# Nanobody variants against a NifU N-terminal domain protein

The target is the NIF system FeS cluster assembly NifU N-terminal domain-containing protein.

Target sequence: MTGYEEVILDHWRHPRNKGRLPSPDASAVEANPLCGDVVRIELAIHDGRVHDVRFEGEGCAISLAAASLLTELVQGKSVAEAAAVTDEALLSALGGVVRTRLSCALLPLRALRKALGATPHPRQ

Starting nanobody, numbered sequentially along the chain: QLQLVESGGGLVQAGGSMRLSCAASRNVDFAYLGWHRQAPGKQRELVAKILDGIPTYADSVKGRFTISRDNTKNTVYLQMNSLKVEDTAVYYCAAIPTEEVKWYWGQGTQVTVSS

All structures and outcomes described here are computed predictions, plausible but untested by experiment.

## Trial 1

The nanobody takes two changes in CDR3, Glu100 to Arg and Val101 to Asn. Glu100 only grazes target Arg40, while Val101 rests on the target's strands at Val38, Val39, Arg40, Glu56 and Gly57.

The pair is predicted to be strongly deleterious, so the starting design remains the template, the best design so far. No reliable binding mode emerges. A polar amide may be costly to bury where valine sat, though the charge reversal could also contribute.

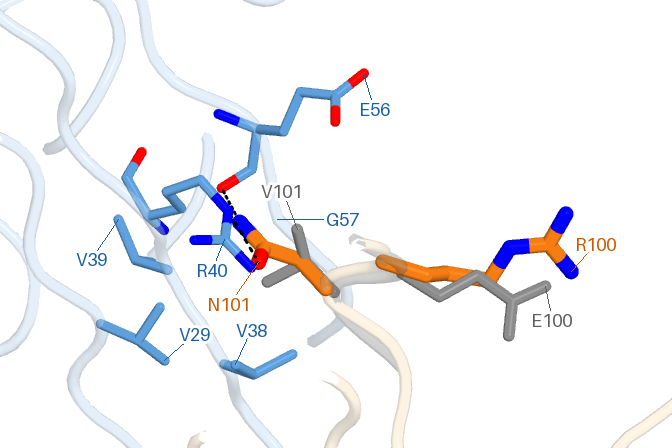
Val101 to Asn and Glu100 to Arg near target Val38, Arg40 and Glu56, with old side chains gray, new ones orange and target residues blue. In every panel, a dashed line is a polar contact in that particular model; the text goes by what most predictions agree on, which may be fewer bonds.

## Trial 2

Tyr32 to Ile in CDR1 is combined with Glu100 to Asp. Both original residues are peripheral, with Tyr32 brushing target Ala31 and Pro33, and Glu100 just reaching target Arg40.

The predicted effect is severely deleterious, and the nanobody cannot be placed with confidence. Such faint contacts do not explain so large a loss.

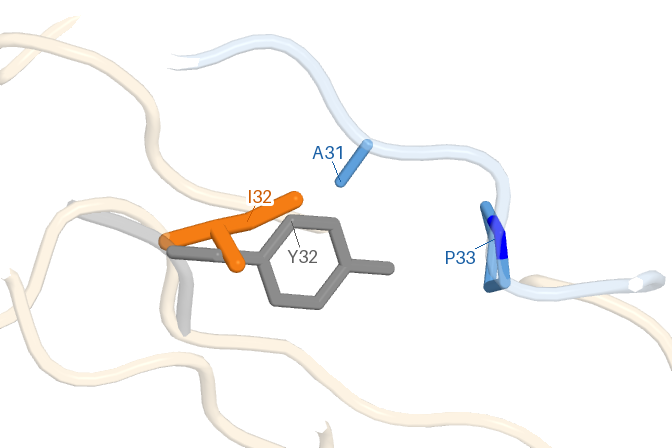
Tyr32 to Ile beside target Ala31 and Pro33, overlaid on the template's pose.

## Trial 3

The only change is Asp52 to Phe in CDR2. Asp52 forms a salt bridge with Lys114, on a target helix.

This is predicted to be highly deleterious, leaving no dependable model of the complex. The likely reason is that a bulky, uncharged ring cannot replace the carboxylate as the lysine's partner.

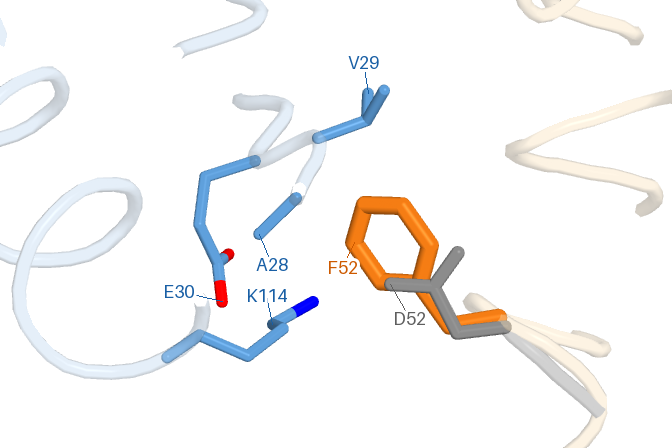
Asp52 to Phe on the template's pose, with target Ala28, Val29, Glu30 and Lys114.

## Trial 4

Here Tyr32 to Met accompanies Leu51 to Asn in CDR2. Tyr32 lies at the edge of target Ala31 and Pro33, and Leu51 skims target Val29, Glu30 and Lys114.

The prediction is strongly deleterious, with no settled binding orientation. These light contacts may provide useful nonpolar cover, but the two changes cannot be judged separately.

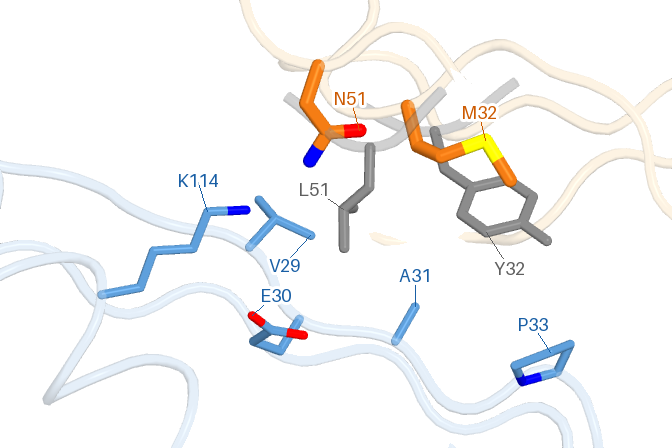
Leu51 to Asn and Tyr32 to Met near target Val29, Ala31, Pro33 and Lys114.

## Trial 5

Tyr32 to Phe removes a hydroxyl from the ring near target Ala31 and Pro33. Asp52 to Ser removes the charge that pairs with target Lys114.

Together they are predicted to be very deleterious, and the bound arrangement is uncertain. Trial 3 makes the missing carboxylate the first suspect, although the hydroxyl may matter too.

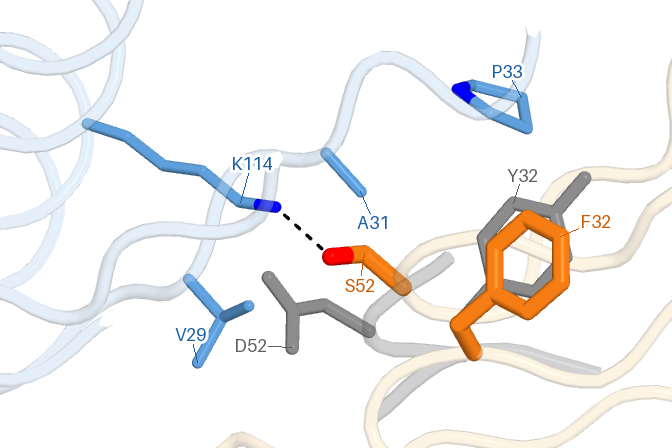
Asp52 to Ser and Tyr32 to Phe with target Val29, Ala31, Pro33 and Lys114.

## Trial 6

Asp52 to Glu adds a methylene to the side chain that bridges to target Lys114.

The change is predicted to be strongly beneficial, and this variant becomes the template. Glu52 keeps the salt bridge, lies against target Ala28 and Val29, and hydrogen bonds to the Val29 backbone. Elsewhere, nanobody Tyr32 settles onto target Ala31 and nanobody Trp105 onto target Pro33, while Val101 loses target Val39. The extra reach probably lets one residue engage both the helix and the strand.

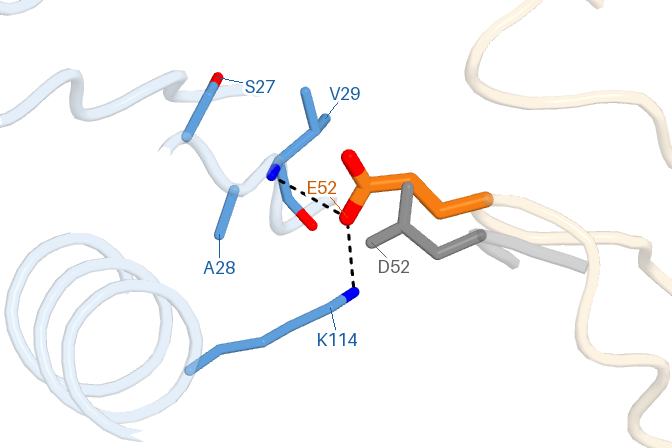
Asp52 to Glu among target Ser27, Ala28, Val29 and Lys114.

## Trial 7

Glu52 to Leu is paired with Thr98 to Glu in CDR3. Glu52 engages target Ala28, Val29 and Lys114, and the Thr98 backbone hydrogen bonds to target Arg40.

Against the new template, the predicted result is sharply deleterious, with no convincing complex. Leucine can make neither the salt bridge nor a side-chain hydrogen bond, which may be explanation enough. The part played by Glu98 is unresolved.

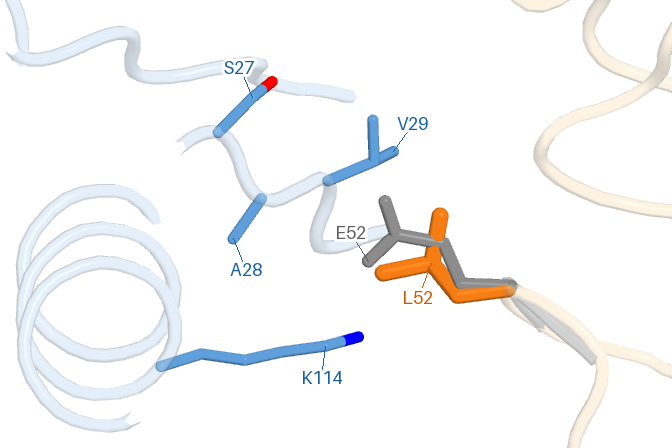
Glu52 to Leu superimposed on the template's pose, near target Ala28, Val29 and Lys114.

## Trial 8

The changes are Leu51 to Gly and Trp103 to Tyr. Leu51 now rests on target Val29. Trp103, in CDR3, nestles among target Ala31, Pro33, Gly36, Asp37 and Val38, hydrogen bonding to the Asp37 backbone and, through its own backbone, to target Glu58.

A heavily deleterious effect is predicted, and the nanobody's placement is unreliable. Tyrosine probably cannot reproduce the indole's shape and hydrogen bond geometry, while glycine leaves no side chain to cover Val29.

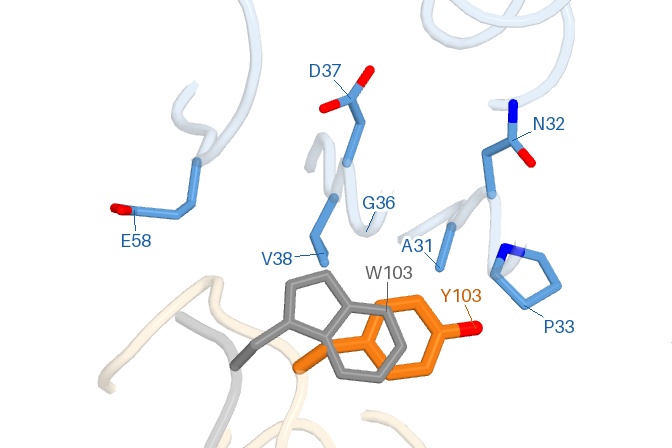
Trp103 to Tyr among target Ala31, Pro33, Gly36, Asp37, Val38 and Glu58.

## Trial 9

Tyr32 to Met replaces the ring lying on target Ala31. Glu52 to Arg reverses the charge beside target Ala28, Val29 and Lys114.

This combination is predicted to be strongly deleterious and yields no trustworthy pose. Repulsion between arginine and the target lysine is a plausible cause, perhaps compounded by losing the ring.

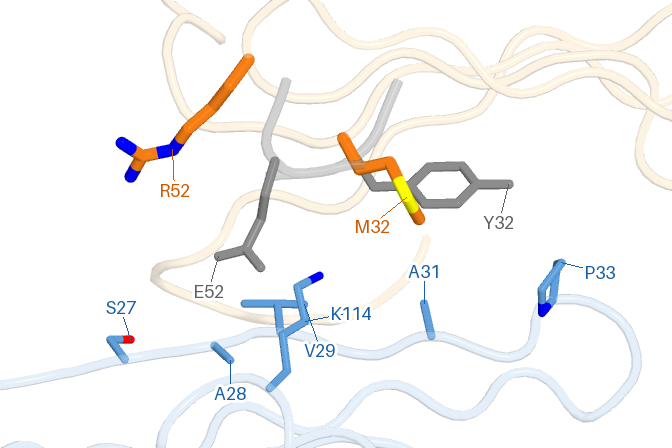
Glu52 to Arg and Tyr32 to Met on the template's pose, with target Val29, Ala31 and Lys114.

## Trial 10

Leu51 to Phe, on its own, enlarges the side chain that meets target Val29.

The change is predicted to be deleterious and is not kept. Phe51 still covers Val29, and CDR3 picks up target Val39 and Asn32. However, nanobody Ala31, Tyr32 and Glu52 lose their packing against target Val29, Ala31 and Ala28, respectively. The ring seems to nudge CDR1 and CDR2 away from this strand.

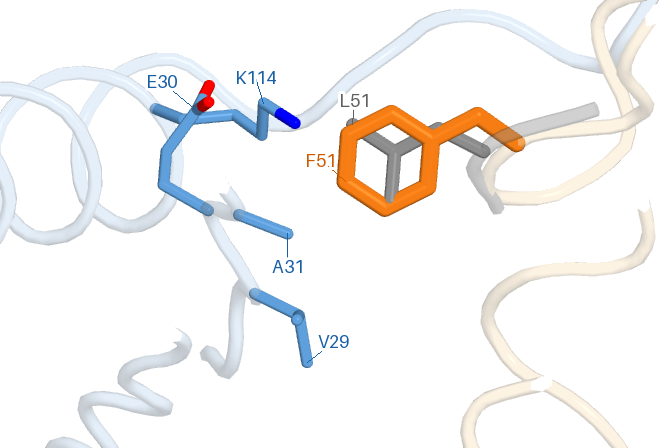
Leu51 to Phe beside target Val29, Glu30, Ala31 and Lys114.

## Trial 11

Leu51 to Phe now comes with Val101 to Ala. In the template, Leu51 contacts target Val29, and Val101 spans target Val38, Arg40, Glu56 and Gly57.

The predicted outcome is severely deleterious. Phe51 reaches target Val29 and Glu30, but Ala101 retains only Val38 and Glu56. Tyr32 leaves target Ala31, and Glu52 loses both target Ala28 and its hydrogen bond to Val29. Since Phe51 alone costs less, alanine probably adds to the damage by underfilling its site.

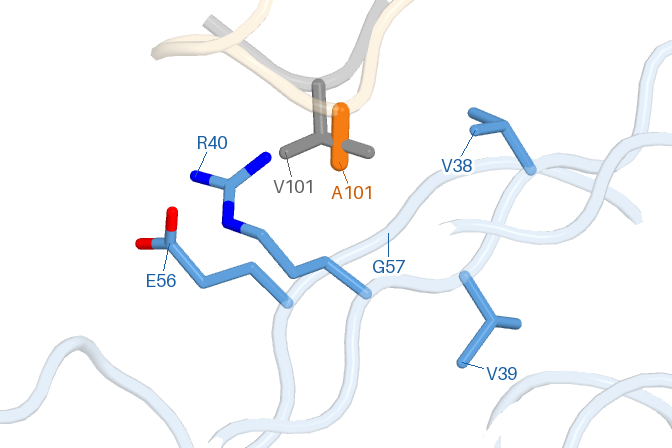
Val101 to Ala over target Val38, Arg40, Glu56 and Gly57.

## Trial 12

Nanobody Ala31 to Pro, in CDR1, is combined with Val101 to Ile. The alanine touches target Val29, and the valine sits on target Val38, Arg40, Glu56 and Gly57.

The pair is predicted to be beneficial, and both changes enter the template. Each new residue keeps the same partners. Nanobody Thr98 gains a hydrogen bond to target Arg40, while Trp105 loses target Pro33. Isoleucine may fill its site better and proline may stiffen CDR1, but neither can be credited alone.

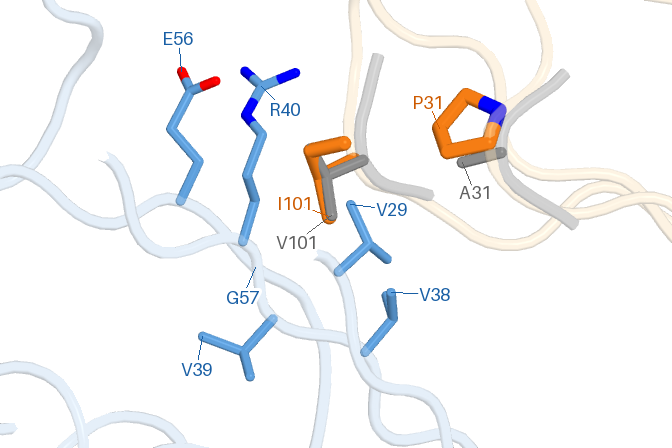
Val101 to Ile and Ala31 to Pro with target Val29, Val38, Arg40 and Glu56.

## Trial 13

Leu51 to Tyr alters the contact with target Val29. Trp103 to Pro replaces the residue lodged between target Pro33 and Val38, which in this template hydrogen bonds to target Gly36 and Glu58.

The prediction is highly deleterious, without a well-defined complex. Proline lacks both the indole and a backbone NH, so it probably dismantles this anchor. Tyr51 may also crowd its neighbours, as phenylalanine appears to.

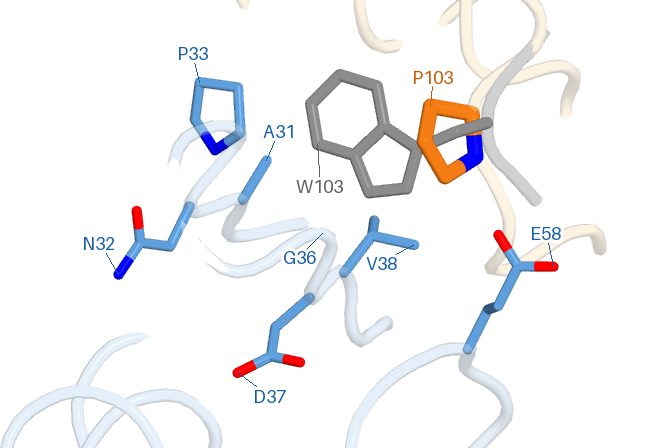
Trp103 to Pro overlaid on the template's pose, with target Pro33, Gly36, Val38 and Glu58.

## Trial 14

Glu52 to Gln neutralizes the residue contacting target Ala28, Val29 and Lys114. Ile96 to Tyr enlarges a CDR3 side chain that leans on target Val38.

These changes are predicted to be strongly deleterious, and no clear binding mode remains. Glutamine has the reach but not the charge for a salt bridge, and tyrosine may be too large. Either could account for the result.

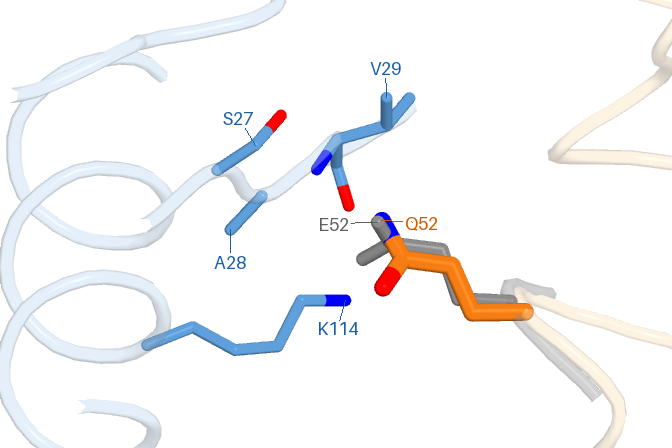
Glu52 to Gln on the template's pose, beside target Ala28, Val29 and Lys114.

## Trial 15

The adjacent changes are Leu51 to Ile and Glu52 to Asp. Both original residues contact target Val29, and Glu52 also reaches target Ala28 and Lys114.

Conservative as they look, their predicted effect is very deleterious. Ile51 only skims the target, Asp52 keeps just the salt bridge, and Trp103 loses its packing against target Asp37. Read with trial 6, this suggests that position 52 needs length as well as charge.

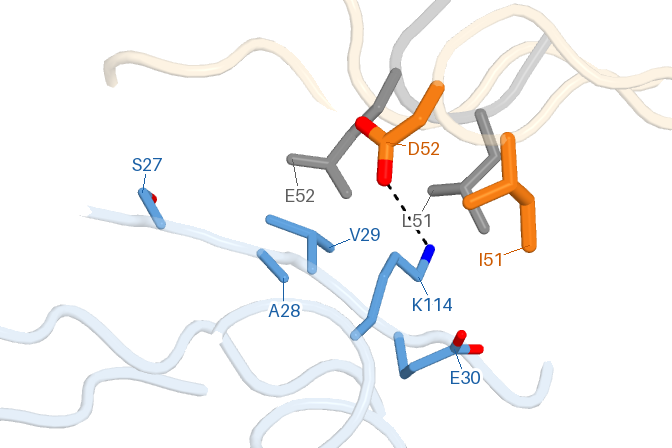
Glu52 to Asp and Leu51 to Ile near target Ala28, Val29, Glu30 and Lys114.

## Trial 16

Leu51 to Asn is tried with Ile101 to Val. Leu51 covers target Val29, and Ile101 covers target Val38, Arg40, Glu56 and Gly57.

A strongly deleterious outcome is predicted. Asn51 hydrogen bonds to target Lys114 and the Val29 backbone, while Glu52 loses its salt bridge and its packing against Val29. Val101 keeps the isoleucine's partners and adds target Val39, but Thr98 loses its extra bond to Arg40. Asparagine appears to compete with Glu52, so its new hydrogen bonds may come at the expense of better interactions.

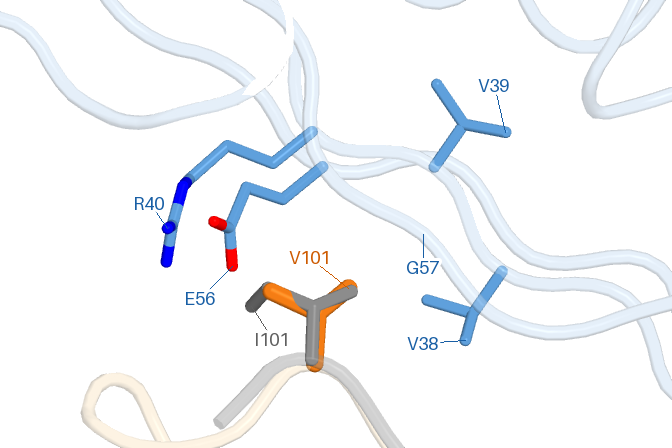
Ile101 to Val over target Val38, Val39, Arg40, Glu56 and Gly57.

## Trial 17

Ile96 to Val and Glu99 to Asp each shorten a CDR3 side chain. Ile96 contacts target Val38. Glu99, which bridges to target Arg20 in the starting design, hardly reaches it in this template.

The pair is predicted to be beneficial and is carried forward. Val96 still meets Val38, Asp99 stays at the fringe of Arg20, and Thr98 gives up its extra hydrogen bond to target Arg40. The contacts offer no explanation for the gain.

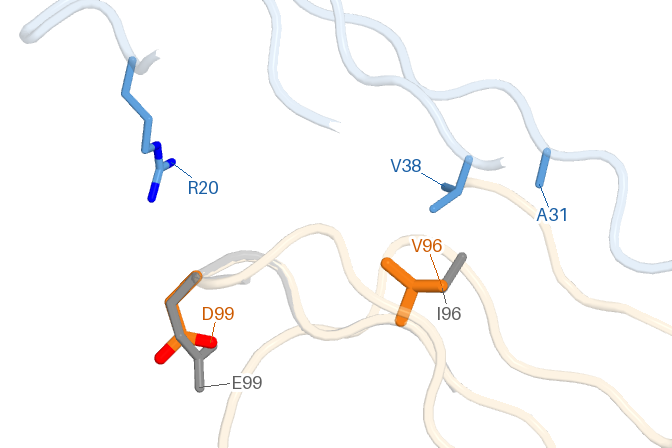
Ile96 to Val and Glu99 to Asp with target Arg20, Ala31 and Val38.

## What the target wants from a binder

The best design overall comes from trial 17 and carries Ala31 to Pro, Asp52 to Glu, Ile96 to Val, Glu99 to Asp and Val101 to Ile. It is predicted to be far better than the start, with a confidently modelled interface.

Final sequence: QLQLVESGGGLVQAGGSMRLSCAASRNVDFPYLGWHRQAPGKQRELVAKILEGIPTYADSVKGRFTISRDNTKNTVYLQMNSLKVEDTAVYYCAAVPTDEIKWYWGQGTQVTVSS

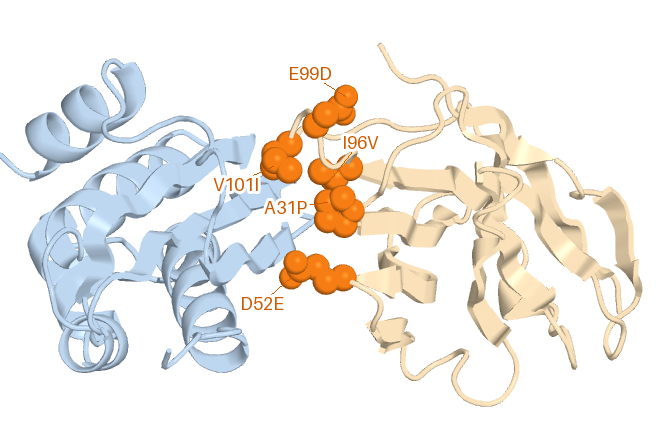
The final complex, with the target pale blue, the nanobody pale orange and side chains that differ from the start as orange spheres.

The predictions most clearly favor glutamate at nanobody position 52, with the charge to pair with target Lys114 and the length to reach the Val29 backbone. Beside it they favor leucine at 51, which joins Pro31 against target Val29. Nanobody Tyr32 and framework His36 extend this surface over target Ala31 and Pro33.

In CDR3, they favor tryptophan at 103, lying between target Pro33 and Val38, and a branched hydrophobic residue such as isoleucine at 101. A compact aliphatic residue at 96 meets target Val38, the Thr98 backbone holds target Arg40, and Lys102 lies along target Glu58. These preferences are less certain, since the CDR3 changes all come in pairs and Lys102 is never varied.

The predictions disfavor a shorter, neutral or positive residue at 52, an aromatic ring at 51 and alanine at 101. With the same caution about paired changes, they also argue against asparagine at 51 or 101 and against replacing Tyr32 or Trp103.